Minibinder variants against a Ciceribacter YARHG domain-containing protein

A helical tryptophan lies at the heart of this site, with two tyrosines and an aspartate on one side and a leucine, glutamines and an arginine on the other. The target is a YARHG domain-containing protein from Ciceribacter, possibly just one domain of it, and the partner is a 93-residue minibinder. All structures and binding outcomes here are computed predictions, not measurements.

Target: MLTIVVPLCAVTSEQVFAQDYDRMSCDELWYERNAIYAAKGYCFKTDRARSVFGRACFPPFGKLTRNETQRVNLIEQWERYYGCR

Starting binder: SEEARRAMEEVLRTLREMLRELRRLEKERPSEEEAHRVFRRVIAREQEFYAVEDRFEPDEEDVEEAERLLEELFRLAREARRRARRREAASSS

A model of the two together, with the target as the first chain:
């Protein structure tokens, strides 16, 4: 049996964020993907991203960990599946 | 390690089996709901690959092969959805 019965650790936090991509709109998927970059200090250049996340950036300037890259890739597969722009 | 090698071999074997399965599915007329279930299965295979990648550092060659197989699987799943949607749109008009 999986020990997910009481998974109160960091996994729980991550799963809450990632849990429901399957039911997200294109705008929600776009937001979730870019929020990962924003949390890592990405320097957004487009008006859309800047209006949502701001202009300030900080180290590591959007450099993602392996797990974060995997999350972004997963969200992108849902975006491509739905034909998002 | 031996465990890493076996885990990656299992990933690749499973991806190849699913690819054969989805190529057969191309000849069928899956509904949009069936295509969506197929896509979720491909997502699950990618998550299994990521778990192996995170736990073990597999060879670059194996990683590249898994990525190629997954890209083709995702392509087939997207195509299945597009075809199902075209069929439903045609029936509705």
């Amino acid at each position: 049996m999986l020990t997910i019965v009481v998974p109160l650790c960091a996994v729980t936090s991550e799963q809450v964020f990632a849990q429901d991509y399957d039911r997200m709109s294109c705008d929600e998927l776009w937001y979730e993907r870019n929020a990962i970059y924003a949390a890592k200090g990405y320097c957004f250049k487009t008006d859309r991203a800047r209006s949502v996340f701001g202009r300030a950036c900080f180290p590591p300037f959007g450099k993602l960990t392996r797990n974060e890259t995997q999350r972004v890739n997963l969200i992108e597969q849902w975006e491509r599946y739905y034909g998002c722009r | 390690s031996e465990e890493a090698r076996r885990a990656m071999e299992e990933v690749l074997r499973t991806l190849r089996e699913m690819l054969r399965e989805l190529r057969r599915l191309e000849k069928e007329r899956p509904s949009e709901e069936e295509a969506h279930r197929v896509f979720r299965r491909v997502i699950a295979r990618e998550q299994e690959f990521y778990a192996v990648e995170d736990r073990f550092e597999p060879d670059e060659e194996d990683v590249e092969e898994a990525e190629r197989l997954l890209e083709e699987l995702f392509r087939l799943a997207r195509e299945a959805r597009r075809r199902a949607r075209r069929r439903e749109a045609a029936s509705s008009s």

The binder's helix 2 runs along the target from D22 and W78 to Q70 and R66, while helix 3 meets the target's Q77, R80, Y81 and Y82. Each variant is compared with the template, meaning the best design so far, initially the starting binder. Swaps are always in the binder.

R81Y replaces a helix 3 arginine that rests against the target's Y81 and Y82 and hydrogen bonds to the Y81 backbone. Predicted binding comes out far weaker than for the template. The new tyrosine touches both rings but loses the hydrogen bond, and the binder's D54 loses its bond to the target's Q70. Ring contact alone apparently cannot replace arginine's polar tip.

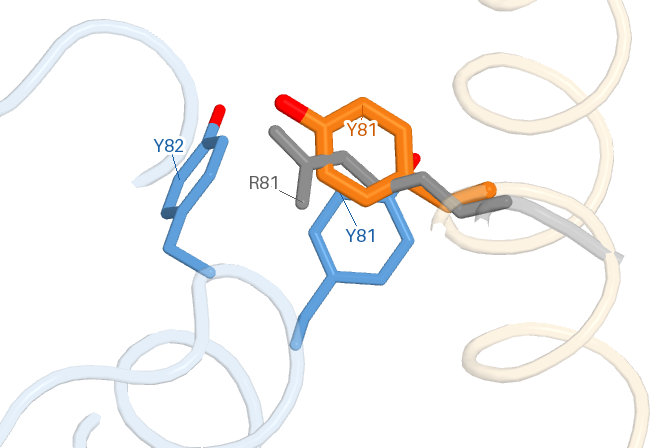
R81Y beside the target's Y81 and Y82, with the old side chain gray, the new one orange and target residues blue. Dashes in these pictures mark polar contacts in a single prediction; the text follows the consensus of the predictions, so the two can differ.

F74N changes a helix 3 phenylalanine lying against the target's Q77. The variant's predicted affinity is similar to the template's, and the swap is not kept. Asparagine still touches Q77, and the binder's I43 now reaches it too. This contact does not seem to need a ring.

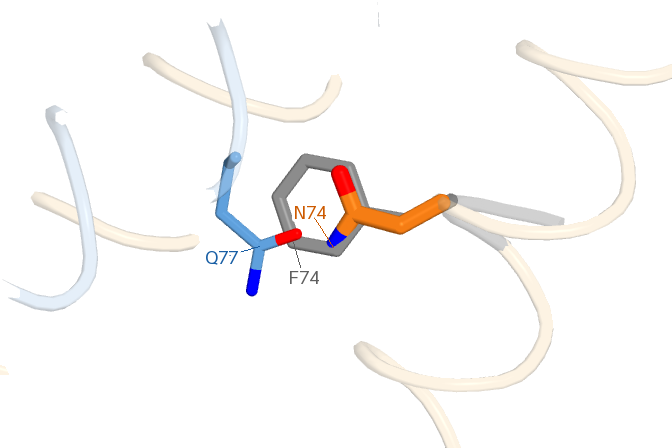
F74N next to the target's Q77.

F39L is paired with F74N. The binder's F39, on helix 2, sits against the target's Q77, W78 and Y81, and its F74 against Q77. Benchmarked against the template, the pair ranks far lower for predicted binding. The complex cannot be modelled reliably. Since F74N was tolerated alone, suspicion falls on F39L.

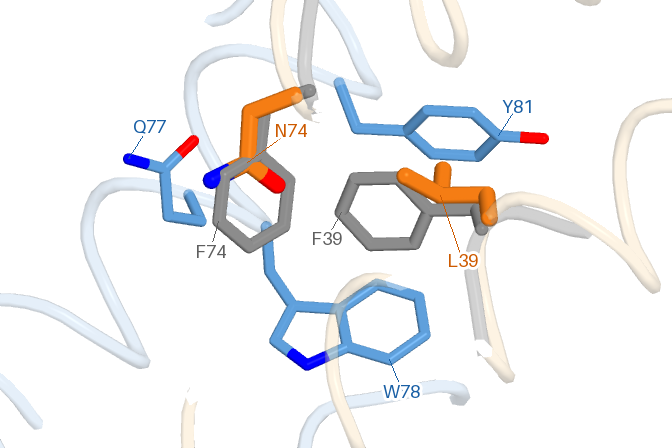
F39L and F74N laid onto the template's pose, with the target's Q77, W78 and Y81.

F39L alone alters the same contact with the target's Q77, W78 and Y81. If it were made, binding would probably be badly compromised. Again no trustworthy pose emerges, so this swap is enough to explain the previous result. Leucine is hydrophobic, but its short, forked shape may fit this patch poorly.

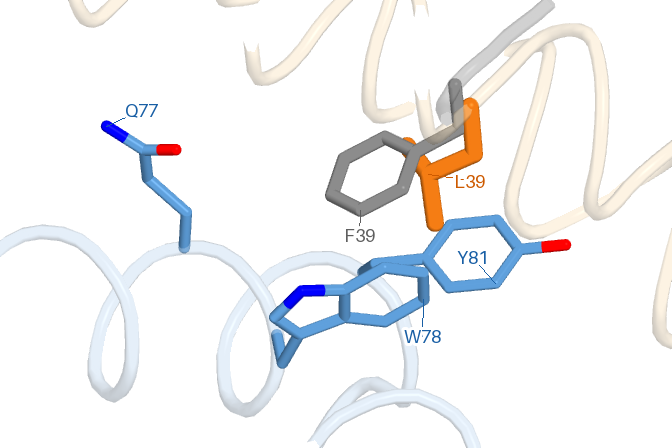
F39L near the target's Q77, W78 and Y81.

R78K changes a helix 3 arginine that lies along the target's R80 and Y81, despite sharing R80's positive charge. The swap is predicted to reduce affinity sharply. Lysine only grazes those residues. Because the charge is unchanged, the likely loss is arginine's reach and its flat guanidinium group, which can lie against rings and other arginines.

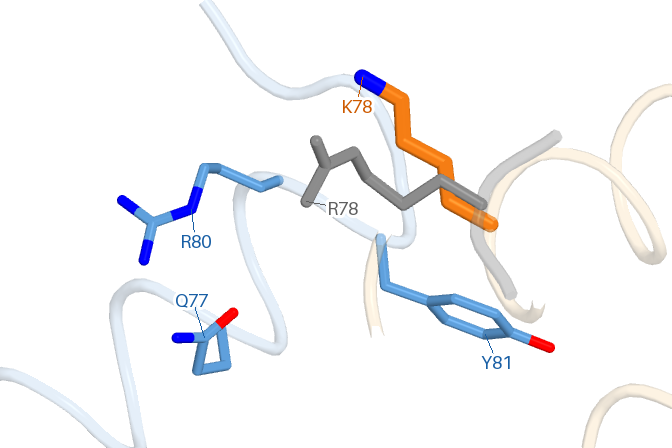
R78K with the target's Q77, R80 and Y81.

F74M returns to the phenylalanine against the target's Q77. In the prediction it leaves affinity about as it is, and the template stands. Methionine keeps the contact, and the binder's I43 again picks up Q77. With polar and nonpolar replacements both accepted, the position looks permissive.

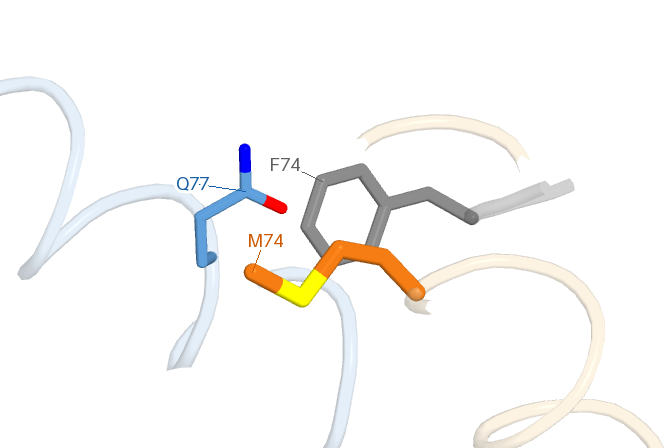
F74M next to the target's Q77.

D54P replaces a helix 2 aspartate that hydrogen bonds to the target's Q70. Modelled binding comes out weaker than for the template. Proline touches the target's R66 but cannot make the side-chain bond to Q70. It also lacks a backbone amide hydrogen, so it may disturb the helix.

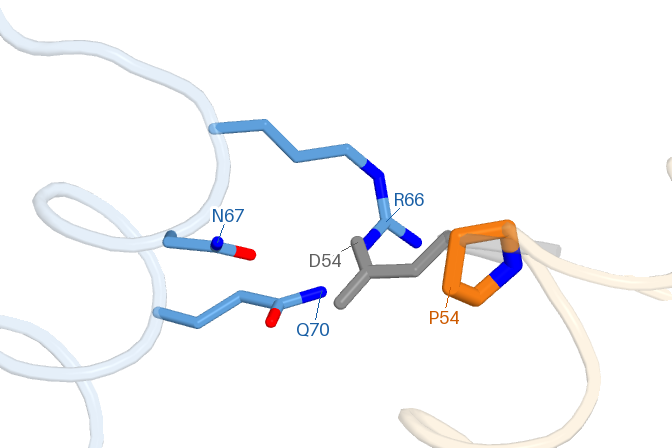
D54P among the target's R66, N67 and Q70.

F39K and F74L replace the phenylalanine against the target's Q77, W78 and Y81 and the one against Q77 alone. Predicted affinity is far lower than the template's, and the binder's placement is uncertain. A charge pressed into a largely aromatic patch is the likelier problem, given the tolerance at binder position 74, but neither swap is isolated.

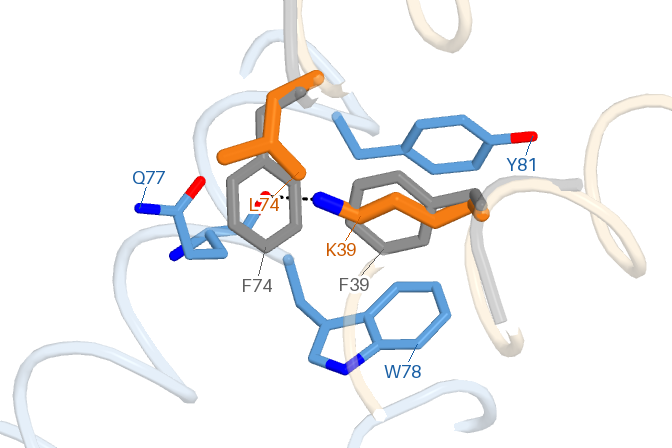
F39K and F74L with the target's Q77, W78 and Y81.

R40H changes a helix 2 arginine that forms a salt bridge with the target's D22 and leans on W78. The variant ranks about equally with the template for predicted binding and is not adopted. Histidine hydrogen bonds to D22 and touches both D22 and W78. A polar partner for the aspartate that also covers the tryptophan appears sufficient.

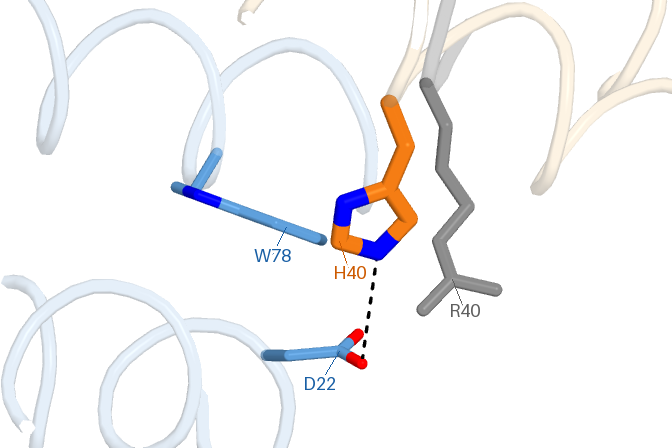
R40H beside the target's D22 and W78.

H36Y comes with E57D. The binder's H36, on helix 2, nestles among the target's D22, W78, Y81 and Y82, hydrogen bonding to D22 and Y81, while its loop residue E57 just brushes the target's R66. If both swaps were made, binding would probably be severely compromised. No dependable pose is found. Tyrosine may be too large for histidine's niche, although E57D cannot be excluded.

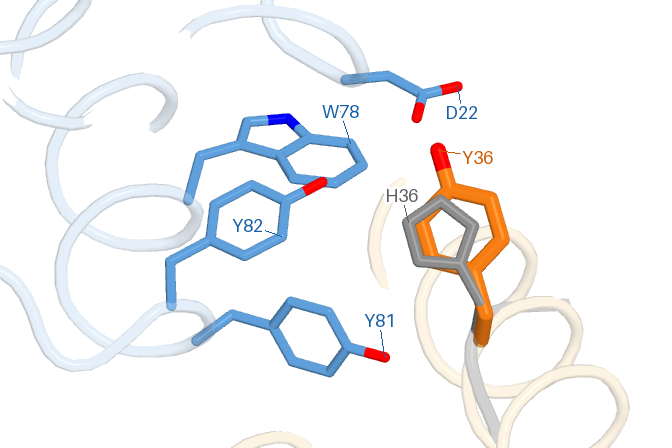
H36Y laid onto the template's pose, with the target's D22, W78, Y81 and Y82.

E57I and F74Y alter the loop's faint contact with the target's R66 and helix 3's contact with Q77. Together they are predicted to reduce affinity. Isoleucine makes no lasting contact, while tyrosine spreads across the target's Q77, R80 and Y81, and the pose shifts. The binder's I43 and E46 gain contact with Q77, but its H36 lets go of W78 and the D22 hydrogen bond, and its Y50 leaves Q70. The gains in the middle seem not to repay the losses at both ends.

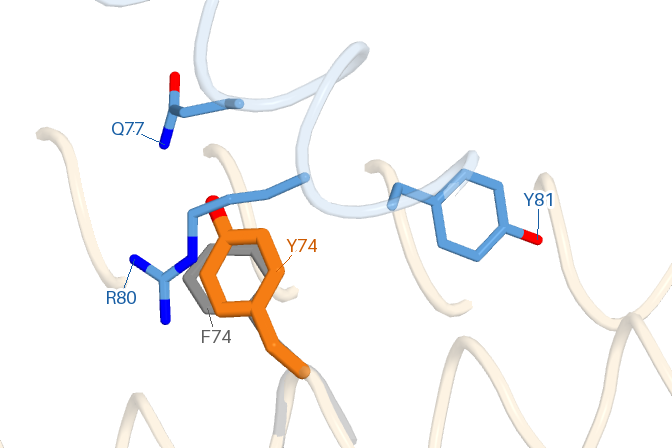
F74Y with the target's Q77, R80 and Y81, the old binder laid onto the new pose.

I43A and Y50L shrink two helix 2 residues, the isoleucine against the target's L74 and W78 and the tyrosine against Q70. The pair greatly weakens predicted affinity. Alanine keeps W78 but loses L74. Leucine still touches Q70 and makes a backbone hydrogen bond with the target's N67, while the binder's D54 loses its bond to Q70. Reduced hydrophobic cover is a plausible cause, though either swap could be responsible.

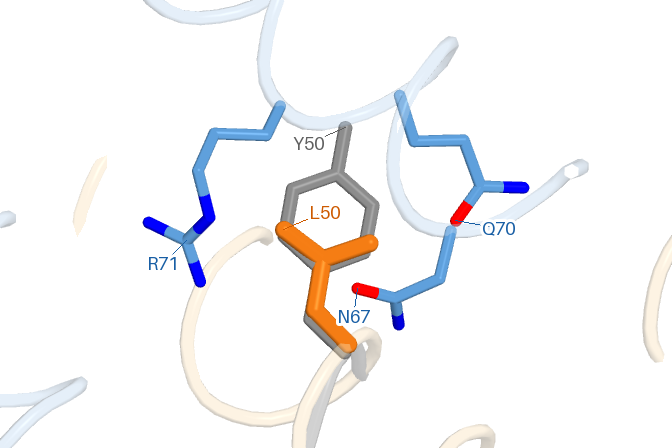
Y50L near the target's N67, Q70 and R71, the old binder laid onto the new pose.

F39Y and R78Y put tyrosines in place of the phenylalanine against the target's Q77, W78 and Y81 and the arginine against R80 and Y81. Computed binding comes out far weaker than for the template, with no reliable arrangement of the complex. Both positions have already proved sensitive, and a poorly accommodated hydroxyl or ring could be the cause.

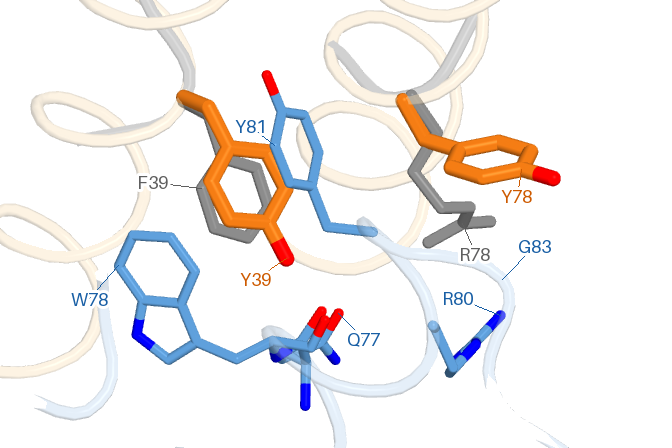
F39Y and R78Y laid onto the template's pose, with the target's Q77, W78, R80, Y81 and G83.

E46K and A77L change a helix 2 glutamate that skims the target's L74 and Q77 and a helix 3 alanine that skims Y81. Predicted affinity is higher than the template's, and this variant becomes the template. Lysine settles against L74 and Q77, leucine still only grazes Y81, and the binder's R40 fits closer to the target's D22. Lysine's long hydrocarbon stem may suit the target's leucine, but the credit belongs to the pair.

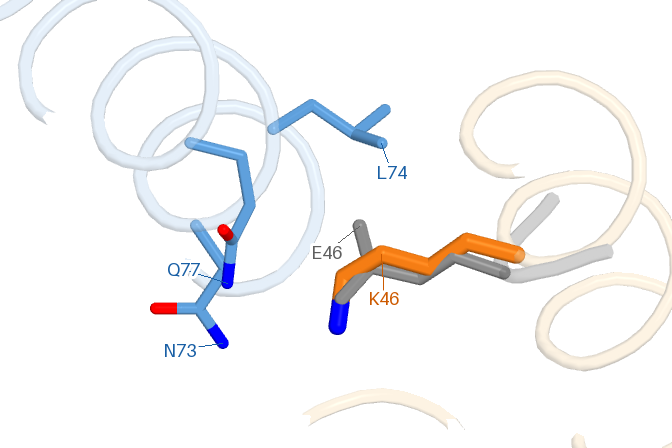
E46K beside the target's N73, L74 and Q77.

K46G and L77S revisit those positions, where lysine lies against the target's L74 and Q77 and leucine just reaches Y81. The variant ranks lower than the template for predicted binding. Glycine holds no contact, serine remains marginal, and the binder's I43 loses L74. Hydrogen bonds gained from the binder's E53 and R78 to the target's Q70 and Q77 evidently do not compensate. Exposing L74 may be the cost, and glycine may also loosen the helix.

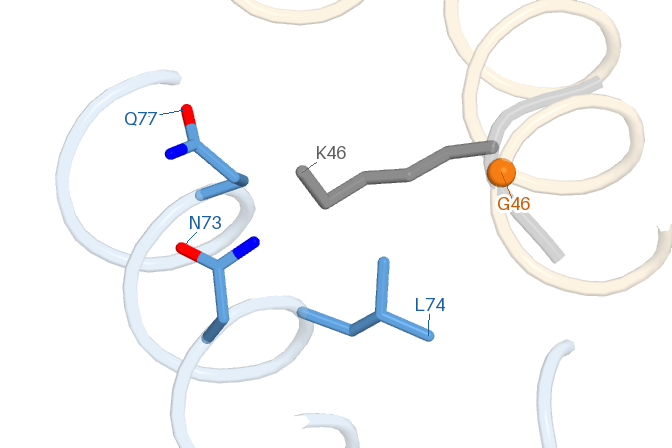
K46G beside the target's N73, L74 and Q77.

H36N and R81I replace the histidine that bonds to the target's D22 and Y81 and touches W78 and Y82, and the arginine that bonds to the Y81 backbone beside Y82. If they were made, binding would probably suffer greatly. The model cannot place the binder with confidence. Asparagine lacks histidine's ring and isoleucine lacks arginine's hydrogen bond donors, so both may weaken the hold on the target's tyrosines.

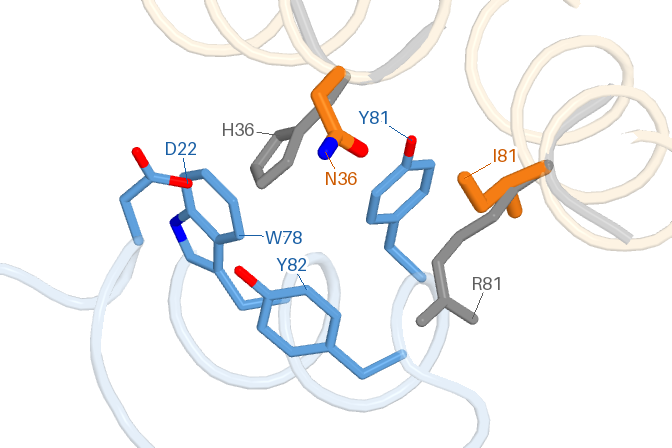
H36N and R81I laid onto the template's pose, with the target's D22, W78, Y81 and Y82.

F39I changes the phenylalanine against the target's Q77, W78 and Y81. It is predicted to be strongly affinity-reducing. Isoleucine keeps W78 and Y81 but misses Q77, and the pose shifts. The binder's H36 loses Y81 and moves its D22 bond to that residue's backbone, while its K46 comes near the target's like-charged R80. As with leucine, a short, branched side chain seems unable to span the patch.

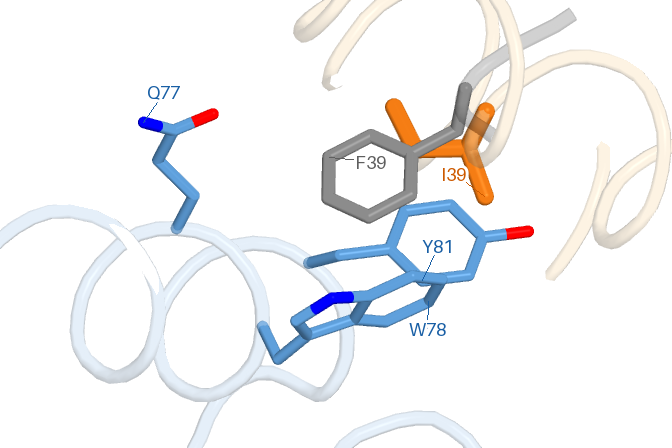
F39I near the target's Q77, W78 and Y81.

F39M replaces the same phenylalanine against the target's Q77, W78 and Y81. It improves predicted affinity and is carried into the template. Methionine keeps all these contacts, and the binder's L77 now rests on Y81. The binder's H36 eases off the Y81 side chain and bonds to the backbone of D22 instead of its side chain. Long, unbranched and uncharged, methionine probably adapts to the patch as leucine and isoleucine cannot.

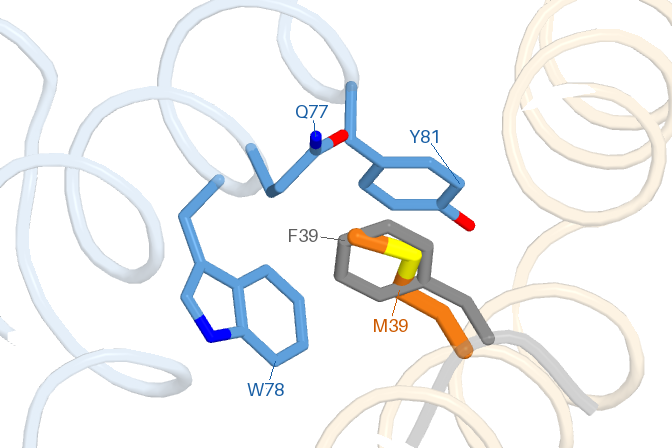
F39M near the target's Q77, W78 and Y81.

H36L replaces the histidine, which now touches the target's W78 and hydrogen bonds with D22, Y81 and Y82. Modelled binding comes out far weaker than for the template. Leucine finds no lasting contact and the pose shifts. The binder's Y50, E53 and R81 lose their polar links to the target's N73, R66 and Y82, respectively. A compact ring that can hydrogen bond appears to hold the whole interface in register.

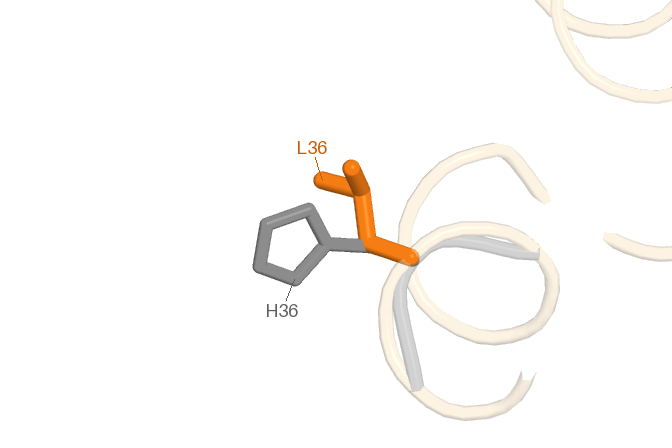
H36L, with the old binder laid onto the new pose and no target residue near enough to draw.

The best design overall carries F39M, E46K and A77L. It ranks far above the starting binder for predicted binding, and its interface is modelled with confidence.

Final binder: SEEARRAMEEVLRTLREMLRELRRLEKERPSEEEAHRVMRRVIARKQEFYAVEDRFEPDEEDVEEAERLLEELFRLLREARRRARRREAASSS

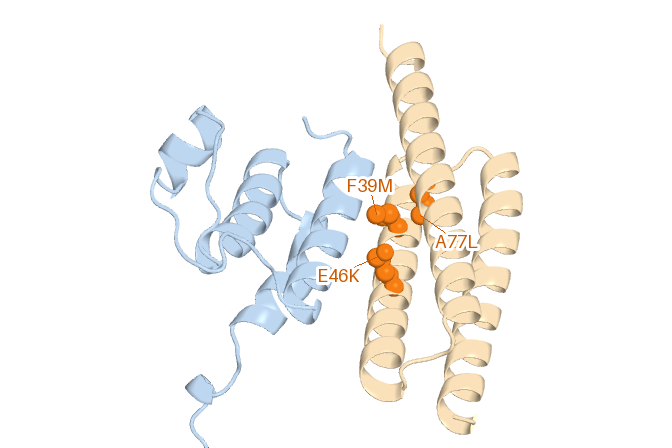
The final complex, with the target pale blue, the binder pale orange and side chains that differ from the start shown as orange spheres.

The predictions favor a binder built around the target's W78, Y81 and Y82. On helix 2, they favor histidine at 36 for its ring and hydrogen bonds, and a nonpolar side chain at 39 that spans the target's Q77, W78 and Y81, with methionine ahead of phenylalanine. Binder position 40 accepts arginine or histidine opposite the target's D22. On helix 3, arginine is preferred at 78 against the target's R80 and Y81, and at 81 against the tyrosines and their backbone.

Farther along, the predictions favor covering the target's L74 with the binder's I43, K46 and Y50, and keeping its E53 and D54 acidic opposite the target's R66 and Q70. The evidence for 43, 46 and 50, and for leucine at binder position 77, comes only from paired swaps. Binder position 74 offers latitude, taking phenylalanine, asparagine or methionine. The changes to avoid are short, branched residues at 39, leucine at 36, lysine at 78, tyrosine at 81 and proline at 54, along with extra contacts that come at the price of pulling the binder's H36 out of its niche.